# Fitting a nanobody to a LuxR-family regulator

The surface this nanobody covers is a mostly helical patch of tyrosines and aliphatic side chains, with a few charged residues around it. It belongs to a putative two-component transcriptional regulator of the LuxR family from the Terrabacteria group, and the sequence may represent just one domain. All structures here are computed, and every statement about binding is a prediction drawn from a modeled interface, not a measurement.

Target sequence: MVIKDISKEFSNRERKILYLIAIGNSNKKIASKLFISHNTVKVLVKKIVAKLGAVNRTNAVYLAYKNDLISDDDKD

Starting nanobody: QVQLQESGGGLVQAGGSLRLSCAASRSIDNFVMINWYRQPPGMQRELVATIFESDLALYADSVKGRFTISRDRARNTVYLQMNSLKPEDTGVYYCNAVEANEYGNELSEYWGQGTQVTVSS

The predicted pose of the binder on its target:
């Protein structure tokens, strides 16, 4: 199977959200950390999960890891 | 089917250390993620640390710098070294292992029964 390079389809903001999800933050905590509304985070997370083809949050973390979307650069 | 057994919990004074162990009934090399969660009294279970099959480790902000997740592949065991413990670290700690099927398109999750950690002031 040819591995698609989907990393270009994820913005730095989306990758930051994925990192925050991967370390266990709730949508409310993500909103606080990013200085945006809780509702905006809910929309962004749903779009990110769908873009990954994930069926739930755990699946999204695994797929993000598998596709090299989780990195040390995102934690700072 | 895999069985996970946590151990190493107990009562410790603030500032102290504990090492938790999660022993698996078969090889842990096949798990794509192994996690530690905790459930503080009266609260929801929260993610503490994750180790991926590559040994990449991630930590919740509340424990970063104090906790270290690691594994011993020969013993099929994952560890959580907890240093500089605080009363807010009190809770039941659970090991969770995630296995992908042969095709990588389905995930199975396995949970241990938990070990109590109590940090007194």
């Amino acid at each position: 199977m040819v591995i698609k390079d989907i990393s270009k389809e994820f913005s730095n903001r989306e990758r930051k959200i994925l990192y925050l999800i991967a370390i266990g933050n709730s949508n409310k905590k993500i909103a606080s950390k990013l200085f945006i509304s809780h509702n905006t985070v809910k929309v962004l997370v749903k779009k990110i999960v769908a873009k990954l083809g994930a069926v739930n949050r755990t699946n999204a973390v695994y797929l993000a890891y598998k596709n090299d979307l989780i990195s040390d650069d995102d934690k700072d | 089917q895999v069985q996970l057994q946590e151990s190493g919990g107990g009562l410790v004074q603030a500032g102290g250390s504990l090492r938790l162990s999660c022993a698996a009934s078969r090889s842990i090399d096949n798990f794509v993620m192994i996690n530690w969660y905790r459930q503080p009294p009266g609260m929801q279970r929260e993610l503490v640390a994750t180790i991926f099959e590559s040994d990449l480790a991630l930590y919740a902000d509340s424990v970063k710098g104090r906790f270290t997740i690691s594994r011993d592949r020969a013993r099929n065991t994952v560890y959580l070294q907890m240093n500089s413990l605080k009363p807010e670290d009190t809770g039941v700690y659970y090991c969770n292992a995630v296995e992908a099927n042969e095709y990588g398109n389905e995930l199975s999750e396995y949970w241990g029964q938990g070990t109590q950690v109590t940090v007194s002031s």

Residues are numbered sequentially along each chain, not by an antibody scheme. At the start, the binder's CDR1 residues V32 and M33 lie against target Y62, while CDR2 gathers around target Y65 and reaches V61, I23 and I70. CDR3 places L107 on target T58 and N59. From the framework, L47 covers target I23 and G24, and D61 forms a salt bridge with target K33.

Each candidate carries substitutions in the binder and is compared with the template, the best design so far.

1. L56F gives a large predicted gain. The CDR2 leucine rests on target Y65, and the phenylalanine keeps that contact while reaching target S71. A broad aromatic ring probably suits the tyrosine better. Binder S54 loses some packing against Y65, but this candidate becomes the template.

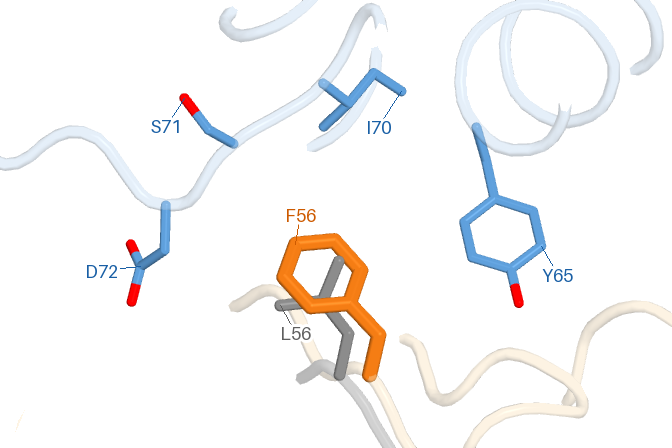
L56F near target Y65, I70 and S71, with the old side chain in gray, the new one in orange and target residues in blue. In every panel, a dashed line is a polar contact in that particular model; some don't hold up in repeat predictions, and the text doesn't count them.

2. F52G comes out far behind in the prediction. In the template, this CDR2 phenylalanine spans target V61 and Y65. Glycine removes the side chain altogether, probably leaving a hollow in the interface, and the model finds no reliable placement for the binder.

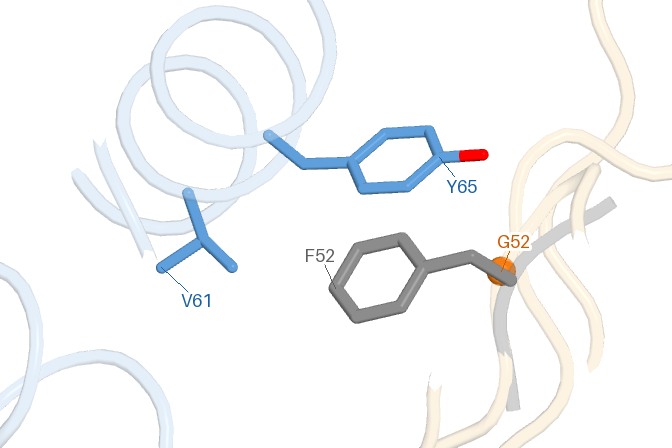
F52G overlaid on the template's pose, with target V61 and Y65.

3. F52L is computed to be strongly unfavorable. Leucine is still hydrophobic, yet the binding position becomes uncertain. Target V61 and Y65 seem to need the reach or flat face of a ring.

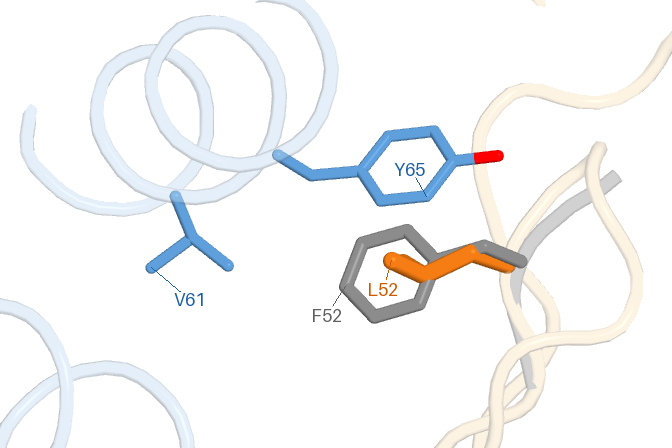
F52L beside target V61 and Y65, shown in the template's pose.

4. L107Y brings a large predicted loss. The CDR3 leucine sits against target T58 and N59, and with tyrosine no dependable complex emerges. The longer, hydroxyl-tipped side chain may be hard to accommodate there.

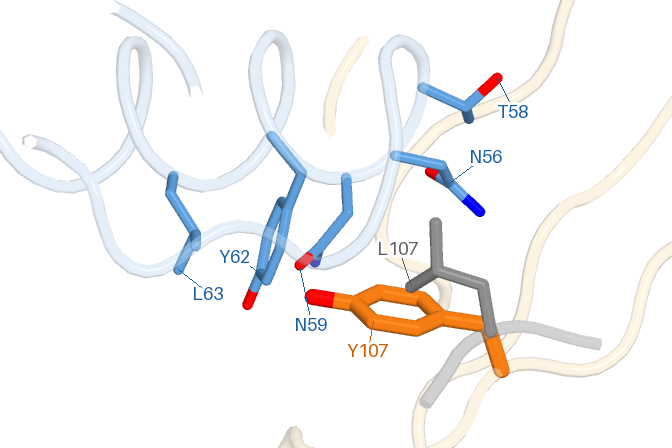
L107Y overlaid on the template's pose, near target T58, N59 and Y62.

5. S54Y, N105F and E109Q together come out behind in the prediction. Binder S54 hydrogen-bonds to target Y65, with one bond involving backbone, whereas tyrosine only grazes it. Binder E53 also slips off Y65, and binder K64 ends up near the like-charged target K75. In CDR3, position 105 still only brushes target V55 and N59, and position 109 target T58. The lost hydrogen bonds are a plausible cause, though no substitution is isolated.

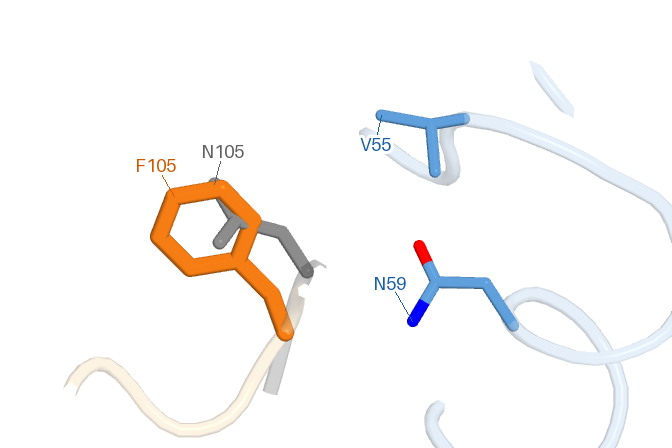
N105F beside target V55 and N59.

6. With L107P, the predicted loss is large. The binder adopts a different pose, in which proline meets target N39, T40 and V43 instead of T58 and N59. Proline's short, rigid ring may be unable to hold CDR3 at the original patch.

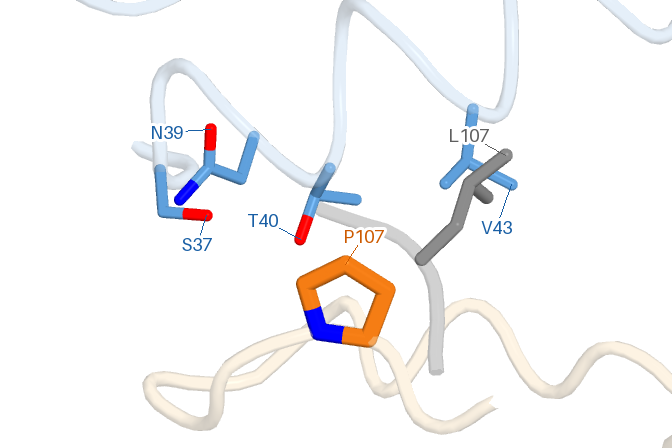
L107P near target N39, T40 and V43, with the old binder laid onto the new pose.

7. T50L, L58W and L107G are computed to be highly unfavorable as a set. In the template, binder T50 skims target A22, L58 nestles against target A22 and I70, and L107 covers target T58 and N59. The candidate has no trustworthy placement. Added bulk in CDR2 or the missing CDR3 side chain could be responsible.

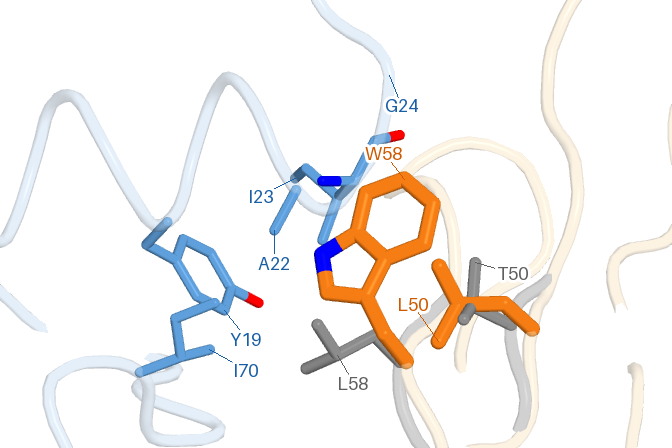
L58W and T50L in the template's pose, near target A22, I23 and I70.

8. S54W falls far behind in the prediction. Tryptophan replaces the small serine that hydrogen-bonds to target Y65, and the model cannot settle on a complex. Together with the S54Y candidate, this suggests that a large ring is a poor substitute for serine's close polar fit.

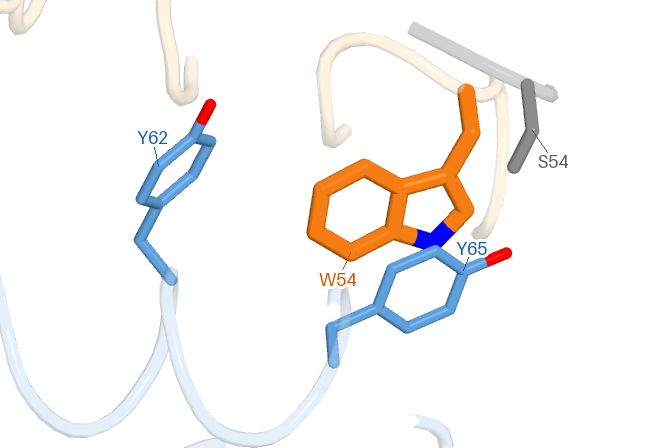
S54W beside target Y62 and Y65.

9. S108D leaves the prediction about level. Neither serine nor aspartate makes lasting contact with the target from this CDR3 position, so the new charge has no evident partner. The template keeps its serine.

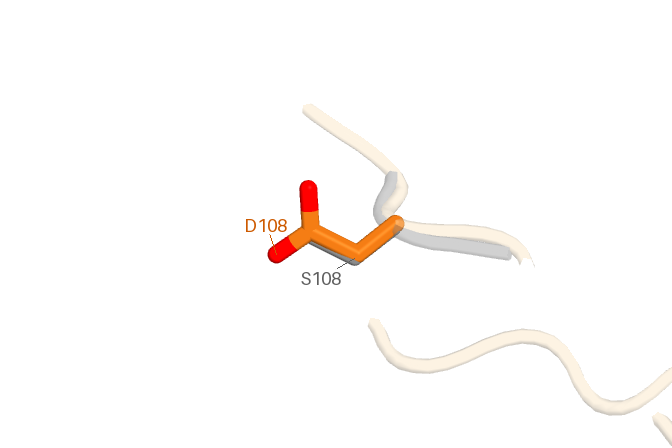
S108D, with no target residue close enough to draw.

10. V98H comes out ahead in the prediction. The CDR3 valine has no consistent target contact, but histidine reaches target T58, and binder L107 now also meets target Y62. The longer, partly polar side chain plausibly fills space beside the threonine and helps seat the loop. H98 joins F56 in the template.

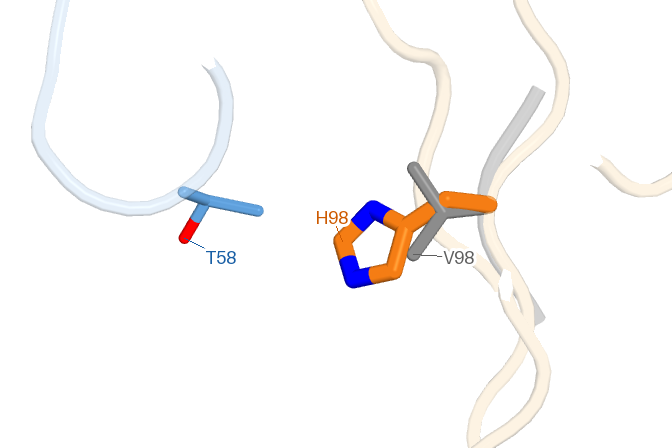
V98H beside target T58.

11. V32Y produces a large predicted loss. Both side chains touch target Y62 from CDR1, but with tyrosine present, binder L107 loses target T58 and Y62. The extra bulk may keep its own contact at the expense of CDR3's fit.

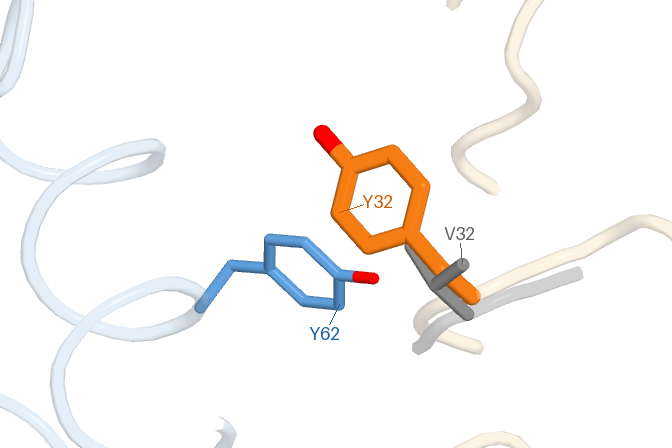
V32Y beside target Y62.

12. L58K, A100V and G104L land far behind in the prediction. Lysine puts a charge where leucine meets the nonpolar target A22 and I70. The CDR3 substitutions enlarge residues that only skim the target, A100 at Y62 and G104 at N59, Y62 and L63. With no reliable complex, the blame cannot be divided.

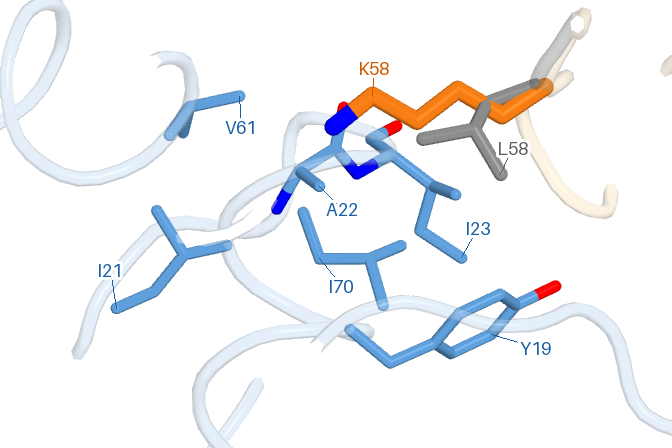
L58K overlaid on the template's pose, near target A22, I23 and I70.

13. For V32L, L58Y and H98R, the computed result is strongly unfavorable. Each lengthens a side chain already touching the target: V32 at Y62, L58 at A22 and I70, and H98 at T58. The binder's placement becomes uncertain, perhaps through crowding at one or more of these sites.

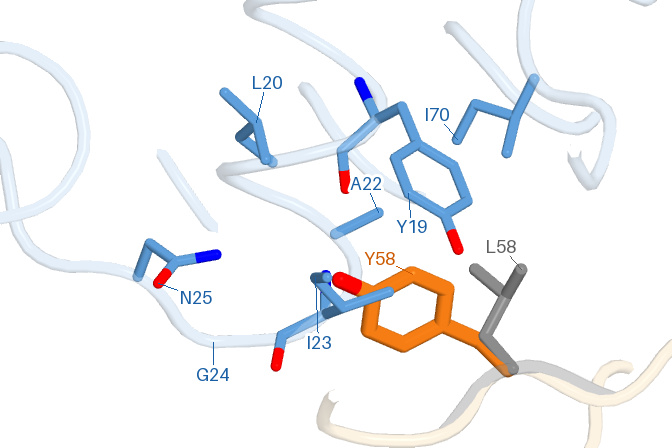
L58Y near target A22, I23 and I70, shown in the template's pose.

14. F52V is a large predicted loss. Valine is probably too short to span target V61 and Y65, and no convincing complex forms in the model. Glycine, leucine and valine all fare alike here, which points to a need for phenylalanine's size and shape.

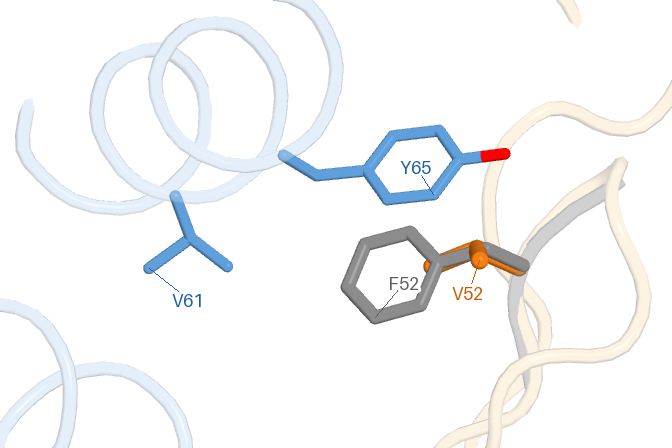
F52V overlaid on the template's pose, with target V61 and Y65.

15. S54T, L58H and Y59E come out far behind in the prediction. They add a branch to the serine bonded to target Y65, put a polar ring in place of the leucine at target A22 and I70, and introduce a charge where tyrosine grazes target I23. The resulting pose is too uncertain to show which matters.

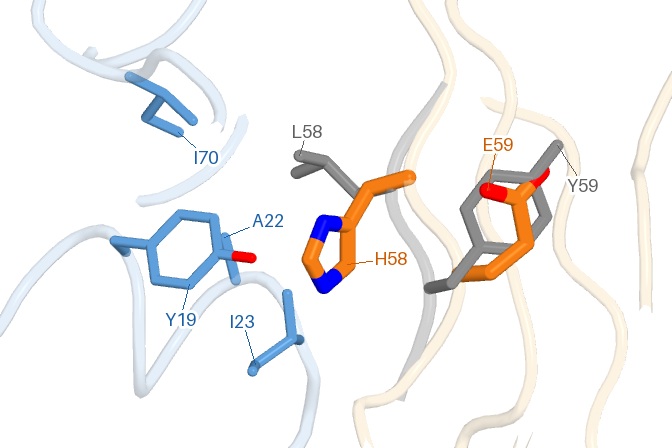
L58H and Y59E in the template's pose, near target A22, I23 and I70.

16. F52L, E53D and F56L are computed to be very unfavorable. All three shorten side chains lying against target Y65, and F56 in this template also touches target I70. No dependable placement remains. F52L alone and leucine at 56 each fare worse than phenylalanine in earlier comparisons, so little can be concluded about E53D.

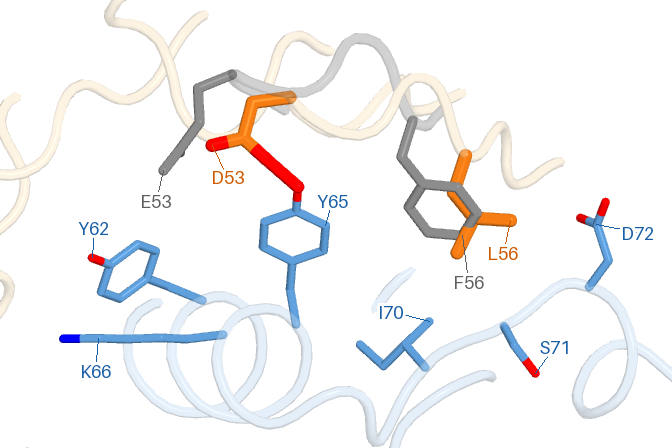
F56L and E53D near target Y62, Y65, K66 and I70.

17. G104A makes essentially no predicted difference. Glycine lightly touches target N59, Y62 and L63, while alanine has no stable contact, and binder L107 loses target T58. The contacts do not explain why that costs so little. The template is unchanged.

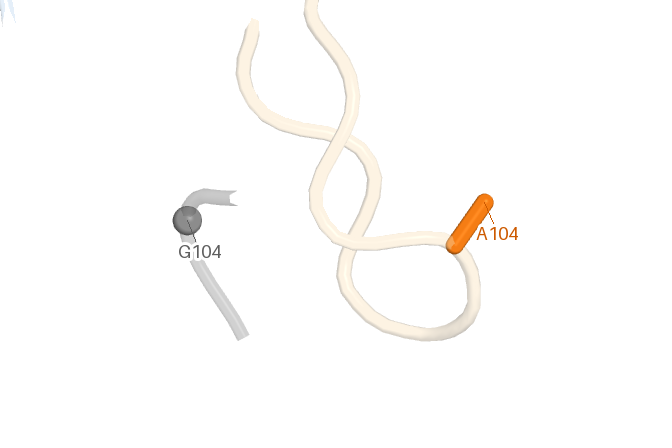
G104A with the old binder laid onto the new pose and no target residue close enough to draw.

18. D55G, A100L and L107F together yield a predicted gain. Leucine at 100 lies against target Y62, which alanine only skims, and phenylalanine at 107 keeps target T58, N59 and Y62. Position 55 has no steady contact either way. Binder M33 gains target T58 and V61, and F52 gains target Y62, although F56 loses target I70. Fuller hydrophobic coverage around Y62 is a likely reason, but no single substitution can take the credit. All three enter the template.

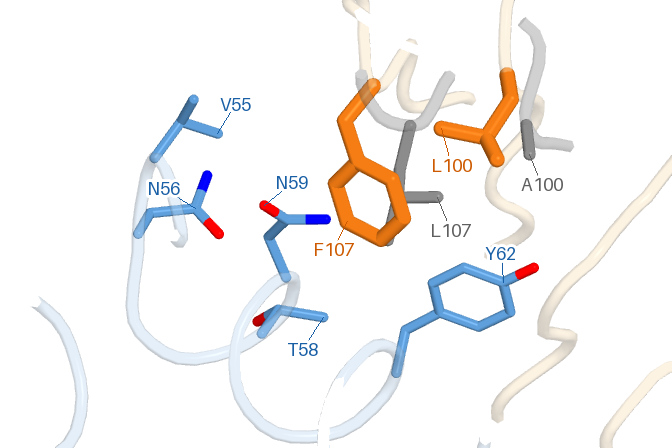
L107F and A100L near target T58, N59 and Y62.

19. V32F, L58W and L100I bring a large predicted loss. Binder V32 and L100 both rest on target Y62, and L58 on target A22 and I70. With larger rings at 32 and 58 and a differently branched side chain at 100, the model finds no secure placement. The result echoes V32Y, though any of the three could contribute.

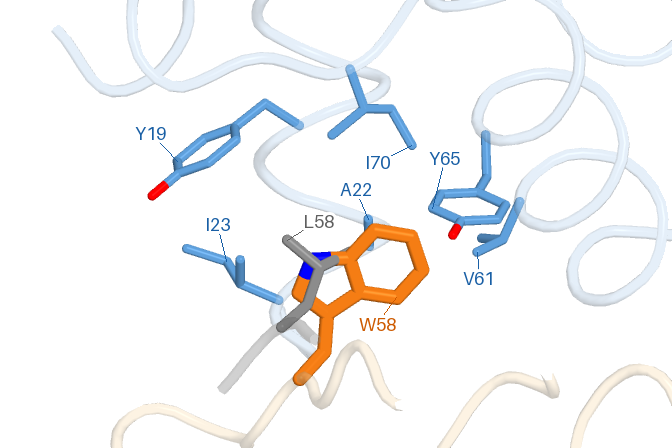
L58W near target A22, I23 and I70.

The best design overall is candidate 18, which carries D55G, L56F, V98H, A100L and L107F. It comes out far ahead of the starting nanobody in the prediction, with a confidently modeled interface.

Final nanobody: QVQLQESGGGLVQAGGSLRLSCAASRSIDNFVMINWYRQPPGMQRELVATIFESGFALYADSVKGRFTISRDRARNTVYLQMNSLKPEDTGVYYCNAHELNEYGNEFSEYWGQGTQVTVSS

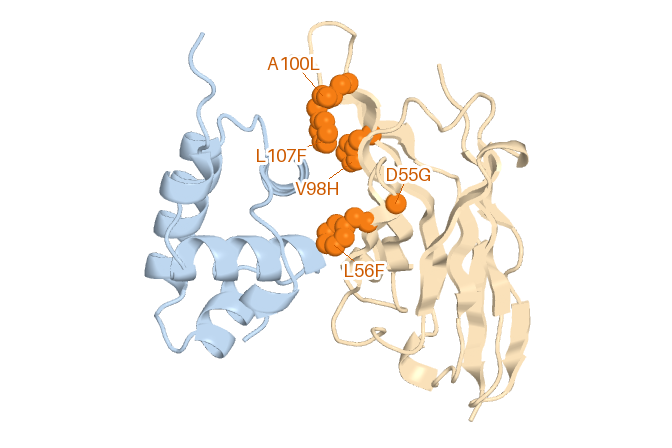
The final complex, with the target in pale blue, the binder in pale orange and side chains that differ from the start as orange spheres.

## What the target wants from a binder

The predictions favor close, mostly hydrophobic coverage of target Y62 and Y65. Around Y65, that means phenylalanine at binder positions 52 and 56 and a small hydrogen-bonding serine at 54. Around Y62 and neighboring T58, they favor a compact valine at 32 and histidine at 98, alongside M33 and the jointly introduced L100 and F107.

Binder L47 covers target I23 and G24, and L58 covers target A22 and I70. Every candidate replacing L58 falls far behind in the prediction, though always with other substitutions present. The final model also has salt bridges from binder E53 to target K66, D61 to target K33 and K64 to target D72, plus a hydrogen bond from E53 to target Y62. Their individual value is untested.

The predictions argue against shrinking F52, placing large rings at 32 or 54, and using proline or tyrosine at 107. Since phenylalanine sits at 107 in the best design, tyrosine's trouble may lie in its hydroxyl or in the different surrounding residues. The modest substitutions tried at 104 and 108, where contact is faint or absent, offer no predicted benefit.